The target is a DUF5659 domain-containing protein from Bacillales.

Target sequence: MKRLDEVTSTDFFYCYTKSLSLFLKEKGIPYIIKANSIKDGNTFTLYVKCAELQKALDDYMLKVGQ

Starting binder: MENLSAKDLREILKEVTRIANKKYPHLDLIFNPKLKTPQEYKLAIMAVIATVGLNSPKKARKLFKEVEEIIEEYEKLNQ

Modelled complex:
């Protein structure tokens, strides 16, 4: 596990797409935090990058590519 | 924070999140209430710091120092 001073945003996947976050929820991929950017109104759901997430992302891309 | 319990890590996560939302008010951060394991809590603490750093590495470093102080307090209580 990385030290706190070694952690960067590249260790996480930031999901700004509502349909994708719902898909990940249905696949059982847990999120870590949710955030609303008050300044520009954007919201995101944050996930840890891992093999299970990557598989779900690949599945989603195949689905929407139809 | 490797020797801290899940309970202690969850309390640290709650405090870190509160500090981030108070001191860096451009974000409204909410951690997943269903997190349960020490590993999940450690990852969430790191995620809060990293997210603060999206806009400013300086703010992330400042928050990291505050988090270190909080962790040290919990570790002292476990001695």
């Amino acid at each position: 596990m990385k030290r706190l001073d070694e952690v960067t945003s590249t260790d996480f996947f930031y999901c700004y797409t509502k349909s994708l976050s719902l898909f990940l929820k249905e696949k059982g991929i847990p999120y870590i935090i949710k955030a609303n950017s008050i300044k520009d109104g954007n919201t995101f759901t944050l996930y840890v990058k891992c093999a299970e997430l990557q598989k779900a992302l690949d599945d989603y891309m195949l689905k929407v590519g139809q | 924070m490797e020797n801290l319990s899940a309970k202690d890590l969850r309390e640290i996560l709650k405090e870190v999140t509160r500090i981030a939302n108070k001191k860096y008010p451009h974000l409204d951060l909410i951690f997943n209430p269903k997190l349960k394991t020490p590993q999940e809590y450690k990852l969430a603490i790191m995620a809060v710091i990293a997210t603060v750093g999206l806009n400013s590495p300086k703010k992330a470093r400042k928050l990291f120092k505050e988090v270190e102080e909080i962790i040290e307090e919990y570790e002292k209580l476990n001695q």

The structures and effects described here are all predictions from a model, untested by experiment.

The first mutant is N32→E, in a binder loop. The asparagine rests against target Y31, hydrogen-bonds to that residue's backbone, and pairs its own backbone with target I32. The modelled interface deteriorates, so we keep the starting design. Glutamate preserves the packing and pairing but loses the hydrogen bond to target Y31, plausibly because a carboxylate cannot donate one as an amide can.

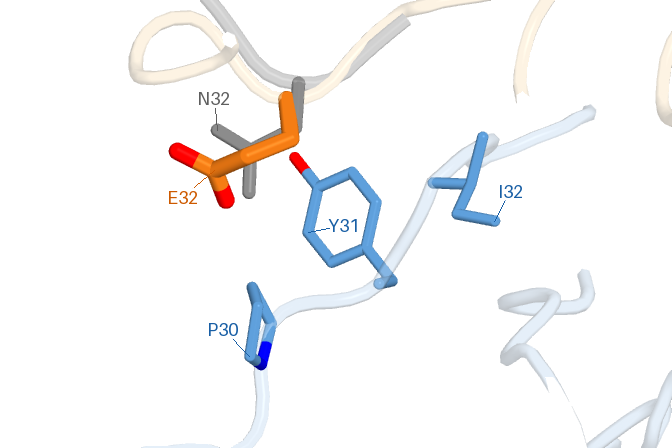
Binder N32→E beside target P30, Y31 and I32, with the old side chain gray, the new one orange and target residues blue. Each close-up shows one of several predicted models, with close polar atoms joined by dashes; some don't hold up in repeat predictions, and the text doesn't count them.

Next comes H26→Q/L35→G, both in loops. Binder H26 makes a backbone hydrogen bond with target I38, while binder L35 only grazes target Y31 and I32. The pair is predicted to be tolerated, without gain, and is not kept. The bond to target I38 disappears, but binder Y24 and L27 now lean on that residue, which may compensate.

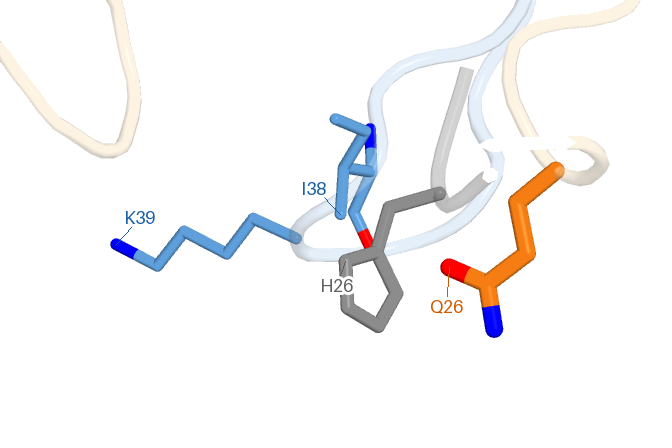
Binder H26→Q with target I38 and K39.

L29→D/K42→G changes a strand leucine lying against target A35 and a second-helix lysine with no lasting target contact. This mutant is less likely to bind, by the model, and is dropped. The aspartate hydrogen-bonds to target N36 but gives up the leucine's packing. Lost hydrophobic contact could be responsible, as could a glycine loosening the helix.

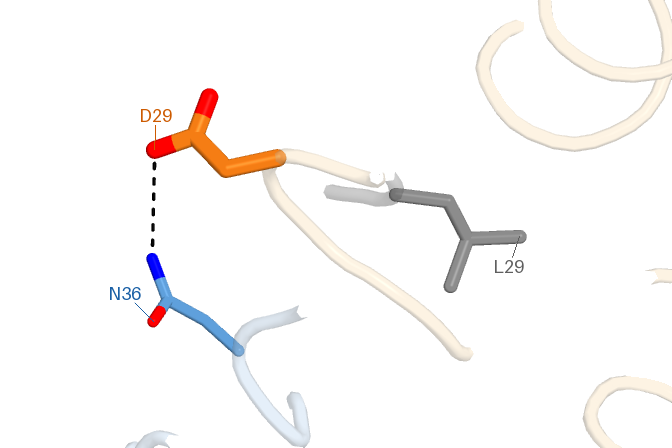
Binder L29→D with target N36, the old binder superimposed on the new pose.

L29→I replaces the same leucine, beside target A35, on its own. The modelled interaction gets stronger, making this the best design so far. Isoleucine settles against target I33, and binder L27 gains a backbone hydrogen bond with target N36. A β-branched hydrophobic residue probably suits both the strand and its nonpolar neighbor.

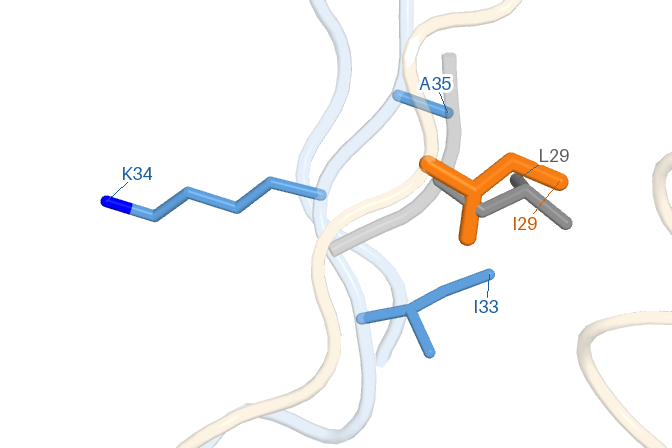
Binder L29→I with target I33, K34 and A35.

On that background we have D28→A/K42→V/T51→I. The strand aspartate brushes target K34, A35 and N36; in the second helix, the lysine has no stable partner and the threonine meets target F44. The calculation favors the mutant, and all three mutations carry forward. Binder I51 reaches target I33, A35, F44 and L46, while binder V42 skims target K2, L4 and V7. Filling a hydrophobic patch with isoleucine is an appealing explanation, though that mutation is not isolated.

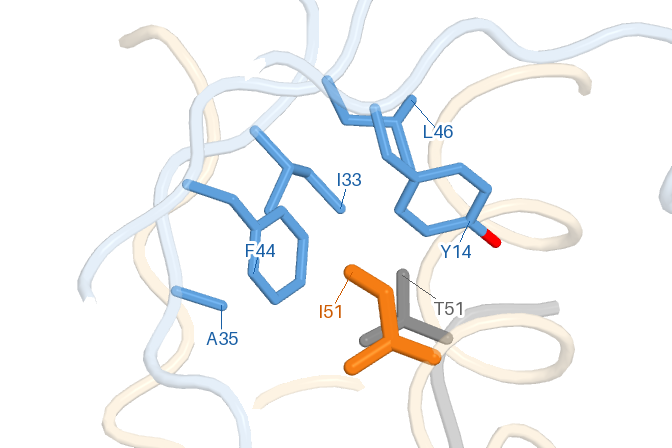
Binder T51→I among target Y14, I33, A35, F44 and L46.

A28→D restores aspartate where alanine lightly touches target K34, A35 and N36. The modelled interface is essentially unchanged, and alanine stays. Aspartate makes the same glancing contacts, suggesting that the preceding gain comes from binder position 42, 51 or both.

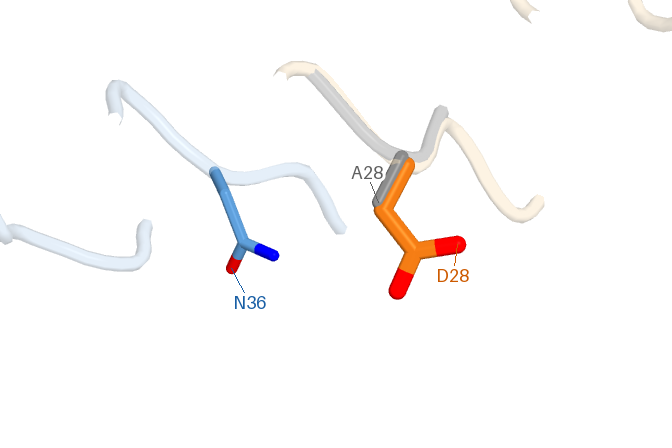
Binder A28→D next to target N36.

In I30→E/M46→Y, the strand isoleucine pairs its backbone with target K34, and the second-helix methionine covers target L4 and V7. The calculation has no clear preference, so neither mutation is kept. Glutamate maintains the pairing, which apparently does not require isoleucine. Tyrosine adds contact with target R3 and a hydrogen bond to the target L4 backbone, perhaps offset by the lost salt bridge between binder E2 and target R3.

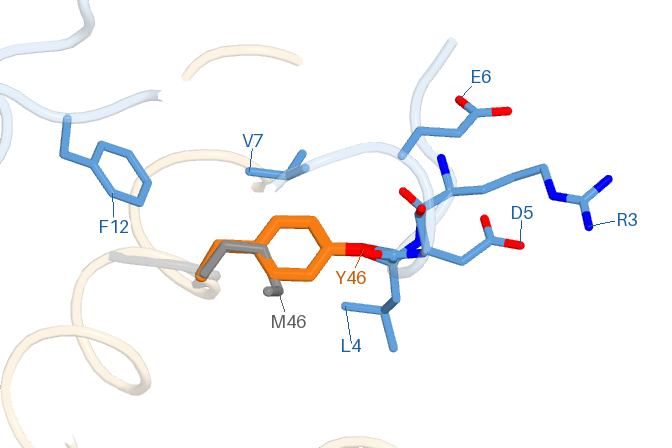
Binder M46→Y with target R3, L4, V7 and F12.

Now consider L27→F/L43→M. Binder L27, in the strand, pairs with the backbone of target N36 and touches target I38; binder L43, in the second helix, contacts target V7 and V48. The modelled interface improves, and this becomes the best design so far. Phenylalanine lies against target S37 and F44, methionine adds target F12, and binder H26 and A28 form backbone bonds with target I38 and N36. Broader hydrophobic coverage may explain it, with either mutation contributing.

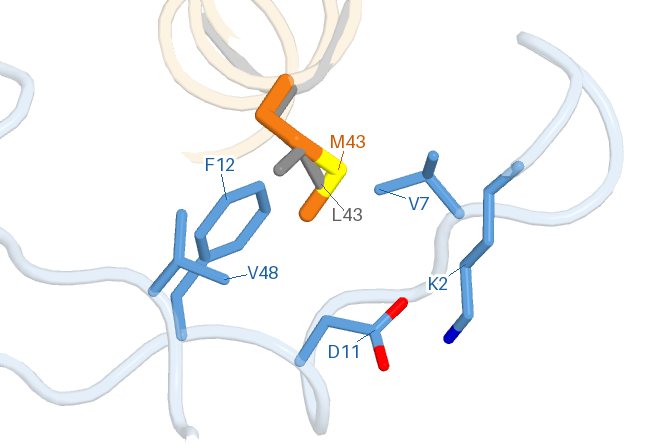
Binder L43→M with target K2, V7, D11, F12 and V48.

A28→D returns, now with the alanine's backbone bonded to target N36. It is predicted to be tolerated but no better, so alanine remains. Aspartate makes the same bond, as we might expect of a position working through its main chain.

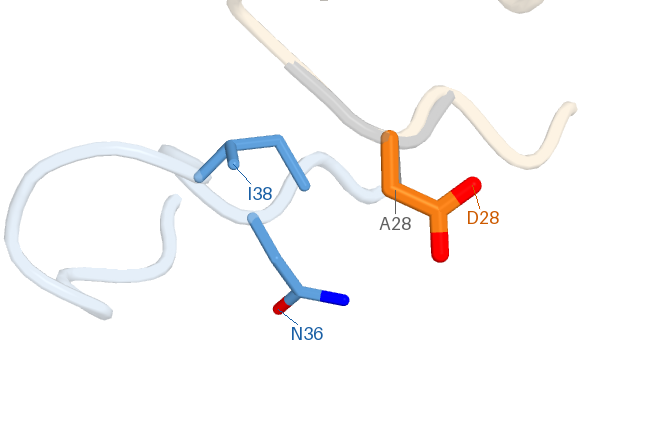
Binder A28→D with target N36 and I38.

N32→M/L54→V alters the loop asparagine bonded to target Y31 and I32, and a second-helix leucine touching target Y14 and F44. The modelled interaction gets much weaker, and the mutant is discarded. Methionine loses the loop's hydrogen bonds and rests on target I33, while valine reaches only target Y14. Both losses could matter.

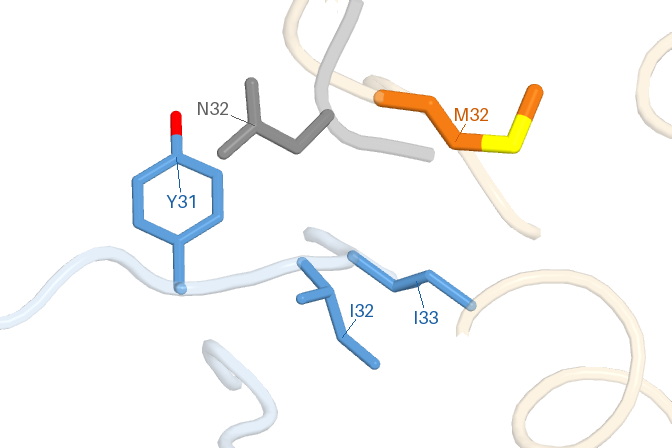
Binder N32→M with target Y31, I32 and I33.

A28→D/I30→E puts acids at strand positions whose backbones pair with target N36 and K34. By the model, it is about as likely to bind as the best design so far, which stands. The pairing survives, again suggesting that these side chains are secondary.

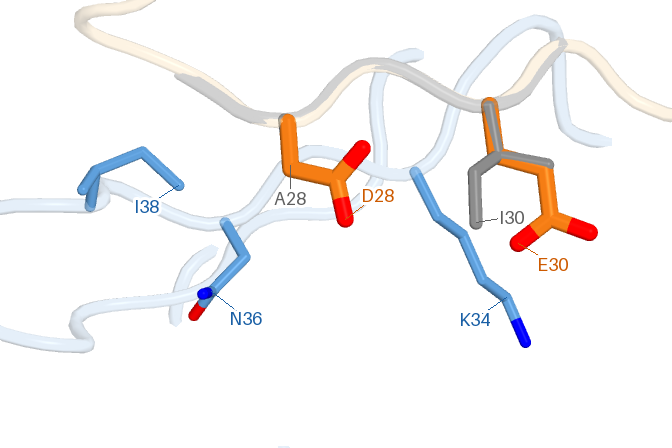
Binder A28→D/I30→E with target K34, N36 and I38.

N32→Q/P33→I/I71→R replaces the asparagine bonded to target Y31 and I32, a loop proline grazing target Y31, and a third-helix isoleucine grazing target L4. The combination is predicted to be severely damaging and is dropped. Glutamine still touches target Y31, but the hydrogen bonds vanish; binder I33 has no persistent contact, and binder R71 stays marginal. Glutamine's extra methylene may misplace the amide, although removing proline could also unsettle the loop.

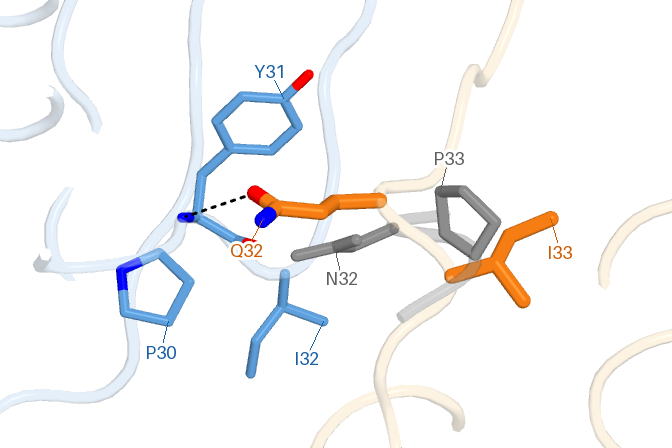
Binder N32→Q/P33→I with target P30, Y31 and I32.

I51→F enlarges the helix residue sitting on target I33, F44 and L46. The modelled interaction holds about level, and isoleucine is retained. The ring keeps target F44 and L46 and trades target I33 for A35, so this patch seems to accept hydrophobic groups of different shapes.

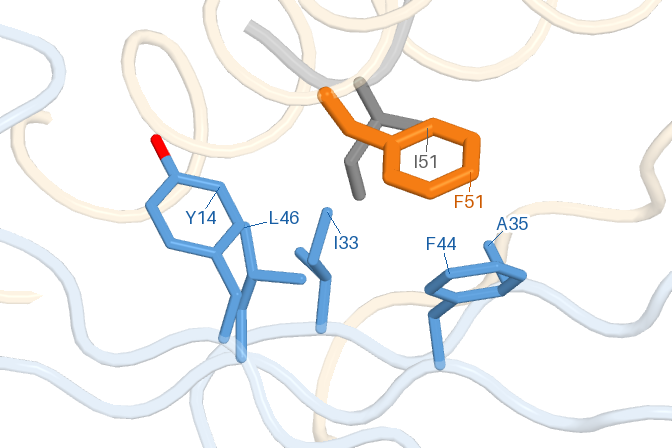
Binder I51→F among target Y14, I33, A35, F44 and L46.

M46→Y/A47→G changes neighbors in the second helix: methionine against target L4 and V7, alanine against target F12 and L46. The pair is predicted to be neutral and is not adopted. Tyrosine contacts target K2 and V7, while glycine only skims target F12, I33 and L46. The contacts do not explain why the thinner packing costs so little.

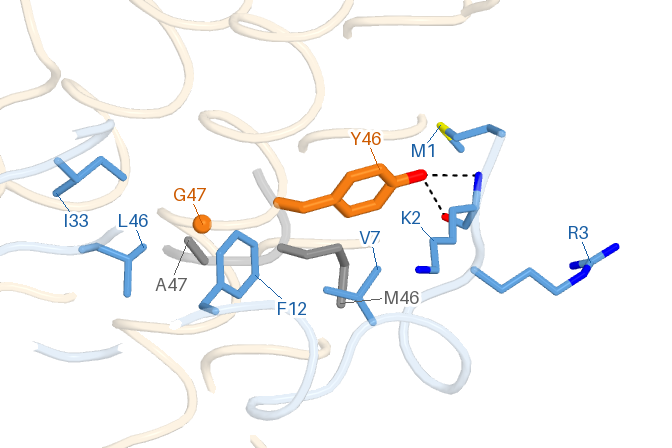
Binder M46→Y/A47→G with target K2, V7, F12, I33 and L46.

With A28→N/M43→Y/A50→S, the old residues respectively pair with target N36, cover target V7, F12 and V48, and touch target F12. The modelled interface neither improves nor deteriorates appreciably, so nothing carries forward. Tyrosine adds target K2, serine stays on target F12, and the backbone bond to target N36 passes to binder F27. Gains may balance losses, which include the bond from binder H26 to target I38.

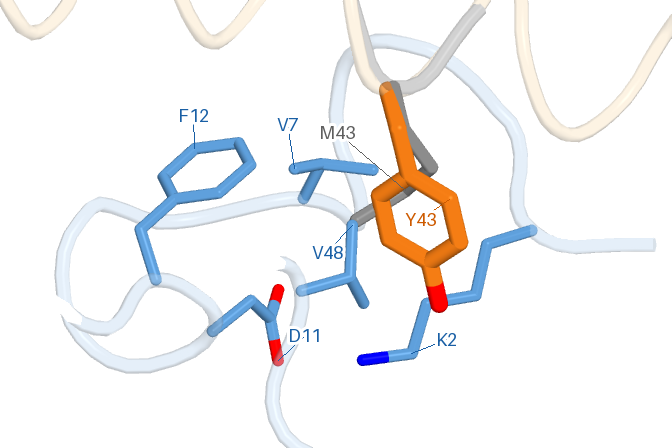
Binder M43→Y with target K2, V7, D11, F12 and V48.

I29→V/N32→F/I71→M changes the strand residue on target I33, the asparagine bonded to target Y31 and I32, and the helix residue brushing target L4. The calculation strongly disfavors it, and it is set aside. Valine still meets target I33 and methionine closes onto target L4, but phenylalanine lies against target Y31 without the loop's hydrogen bonds, the likeliest source of the penalty.

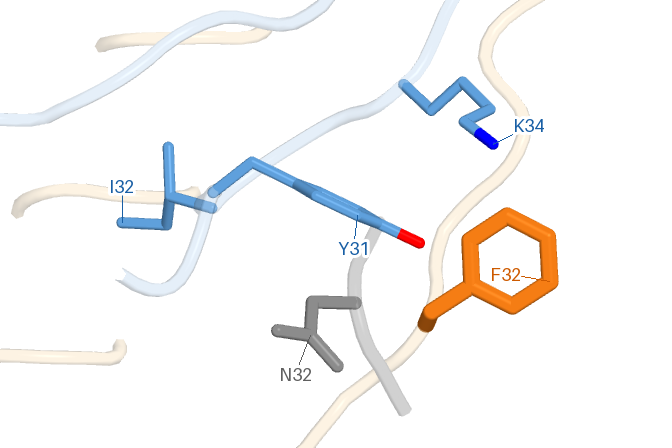
Binder N32→F with target Y31, I32 and K34.

I29→V/N32→E again shortens the side chain on target I33 and replaces the asparagine facing target Y31 and I32. By the model, this mutant is far less likely to bind, and it is not kept. Valine retains its contact, but glutamate has no lasting hold on the target. The drop exceeds that of N32→E alone, possibly because of the valine or the changed background.

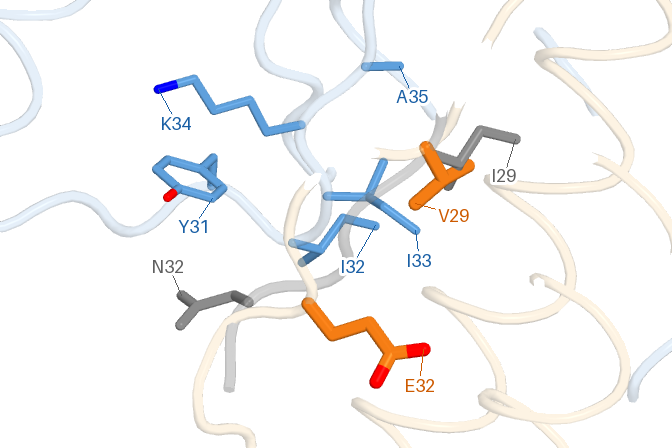
Binder I29→V/N32→E with target Y31, I32, I33, K34 and A35.

The best design overall is therefore L27→F/D28→A/L29→I/K42→V/L43→M/T51→I, which the calculation favors over the start by a wide margin.

Its sequence: MENLSAKDLREILKEVTRIANKKYPHFAIIFNPKLKTPQEYVMAIMAVIAIVGLNSPKKARKLFKEVEEIIEEYEKLNQ

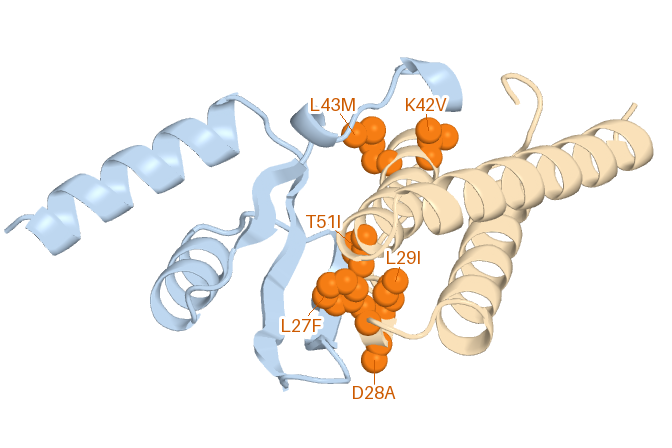
The whole final complex, with the target pale blue, the binder pale orange and side chains that differ from the start as orange spheres.

So what does this target want? The predictions favor a binder strand and flanking loops that pair, backbone to backbone, with target I32, K34, N36 and I38. Binder positions 28 and 30 accept acidic side chains, whereas position 29 prefers isoleucine to leucine, facing target I33.

They also favor hydrophobic coverage: binder F27 on target S37 and F44, binder M43 on target V7, F12 and V48, and isoleucine or phenylalanine at binder position 51 over target F44 and L46. Binder V42 and M46 cover target L4, and binder L54 covers target Y14 and F44. Individual shares are uncertain, since most of these positions change in groups, and mutants with aromatic rings at 43, 46 or 51 bring no further predicted gain.

Most consistently, the predictions favor asparagine at binder position 32, hydrogen-bonded to the backbone of target Y31. Every mutant replacing it loses that bond and is disfavored. By the model, the things to avoid are giving up that asparagine and combining aspartate at binder position 29 with glycine at 42.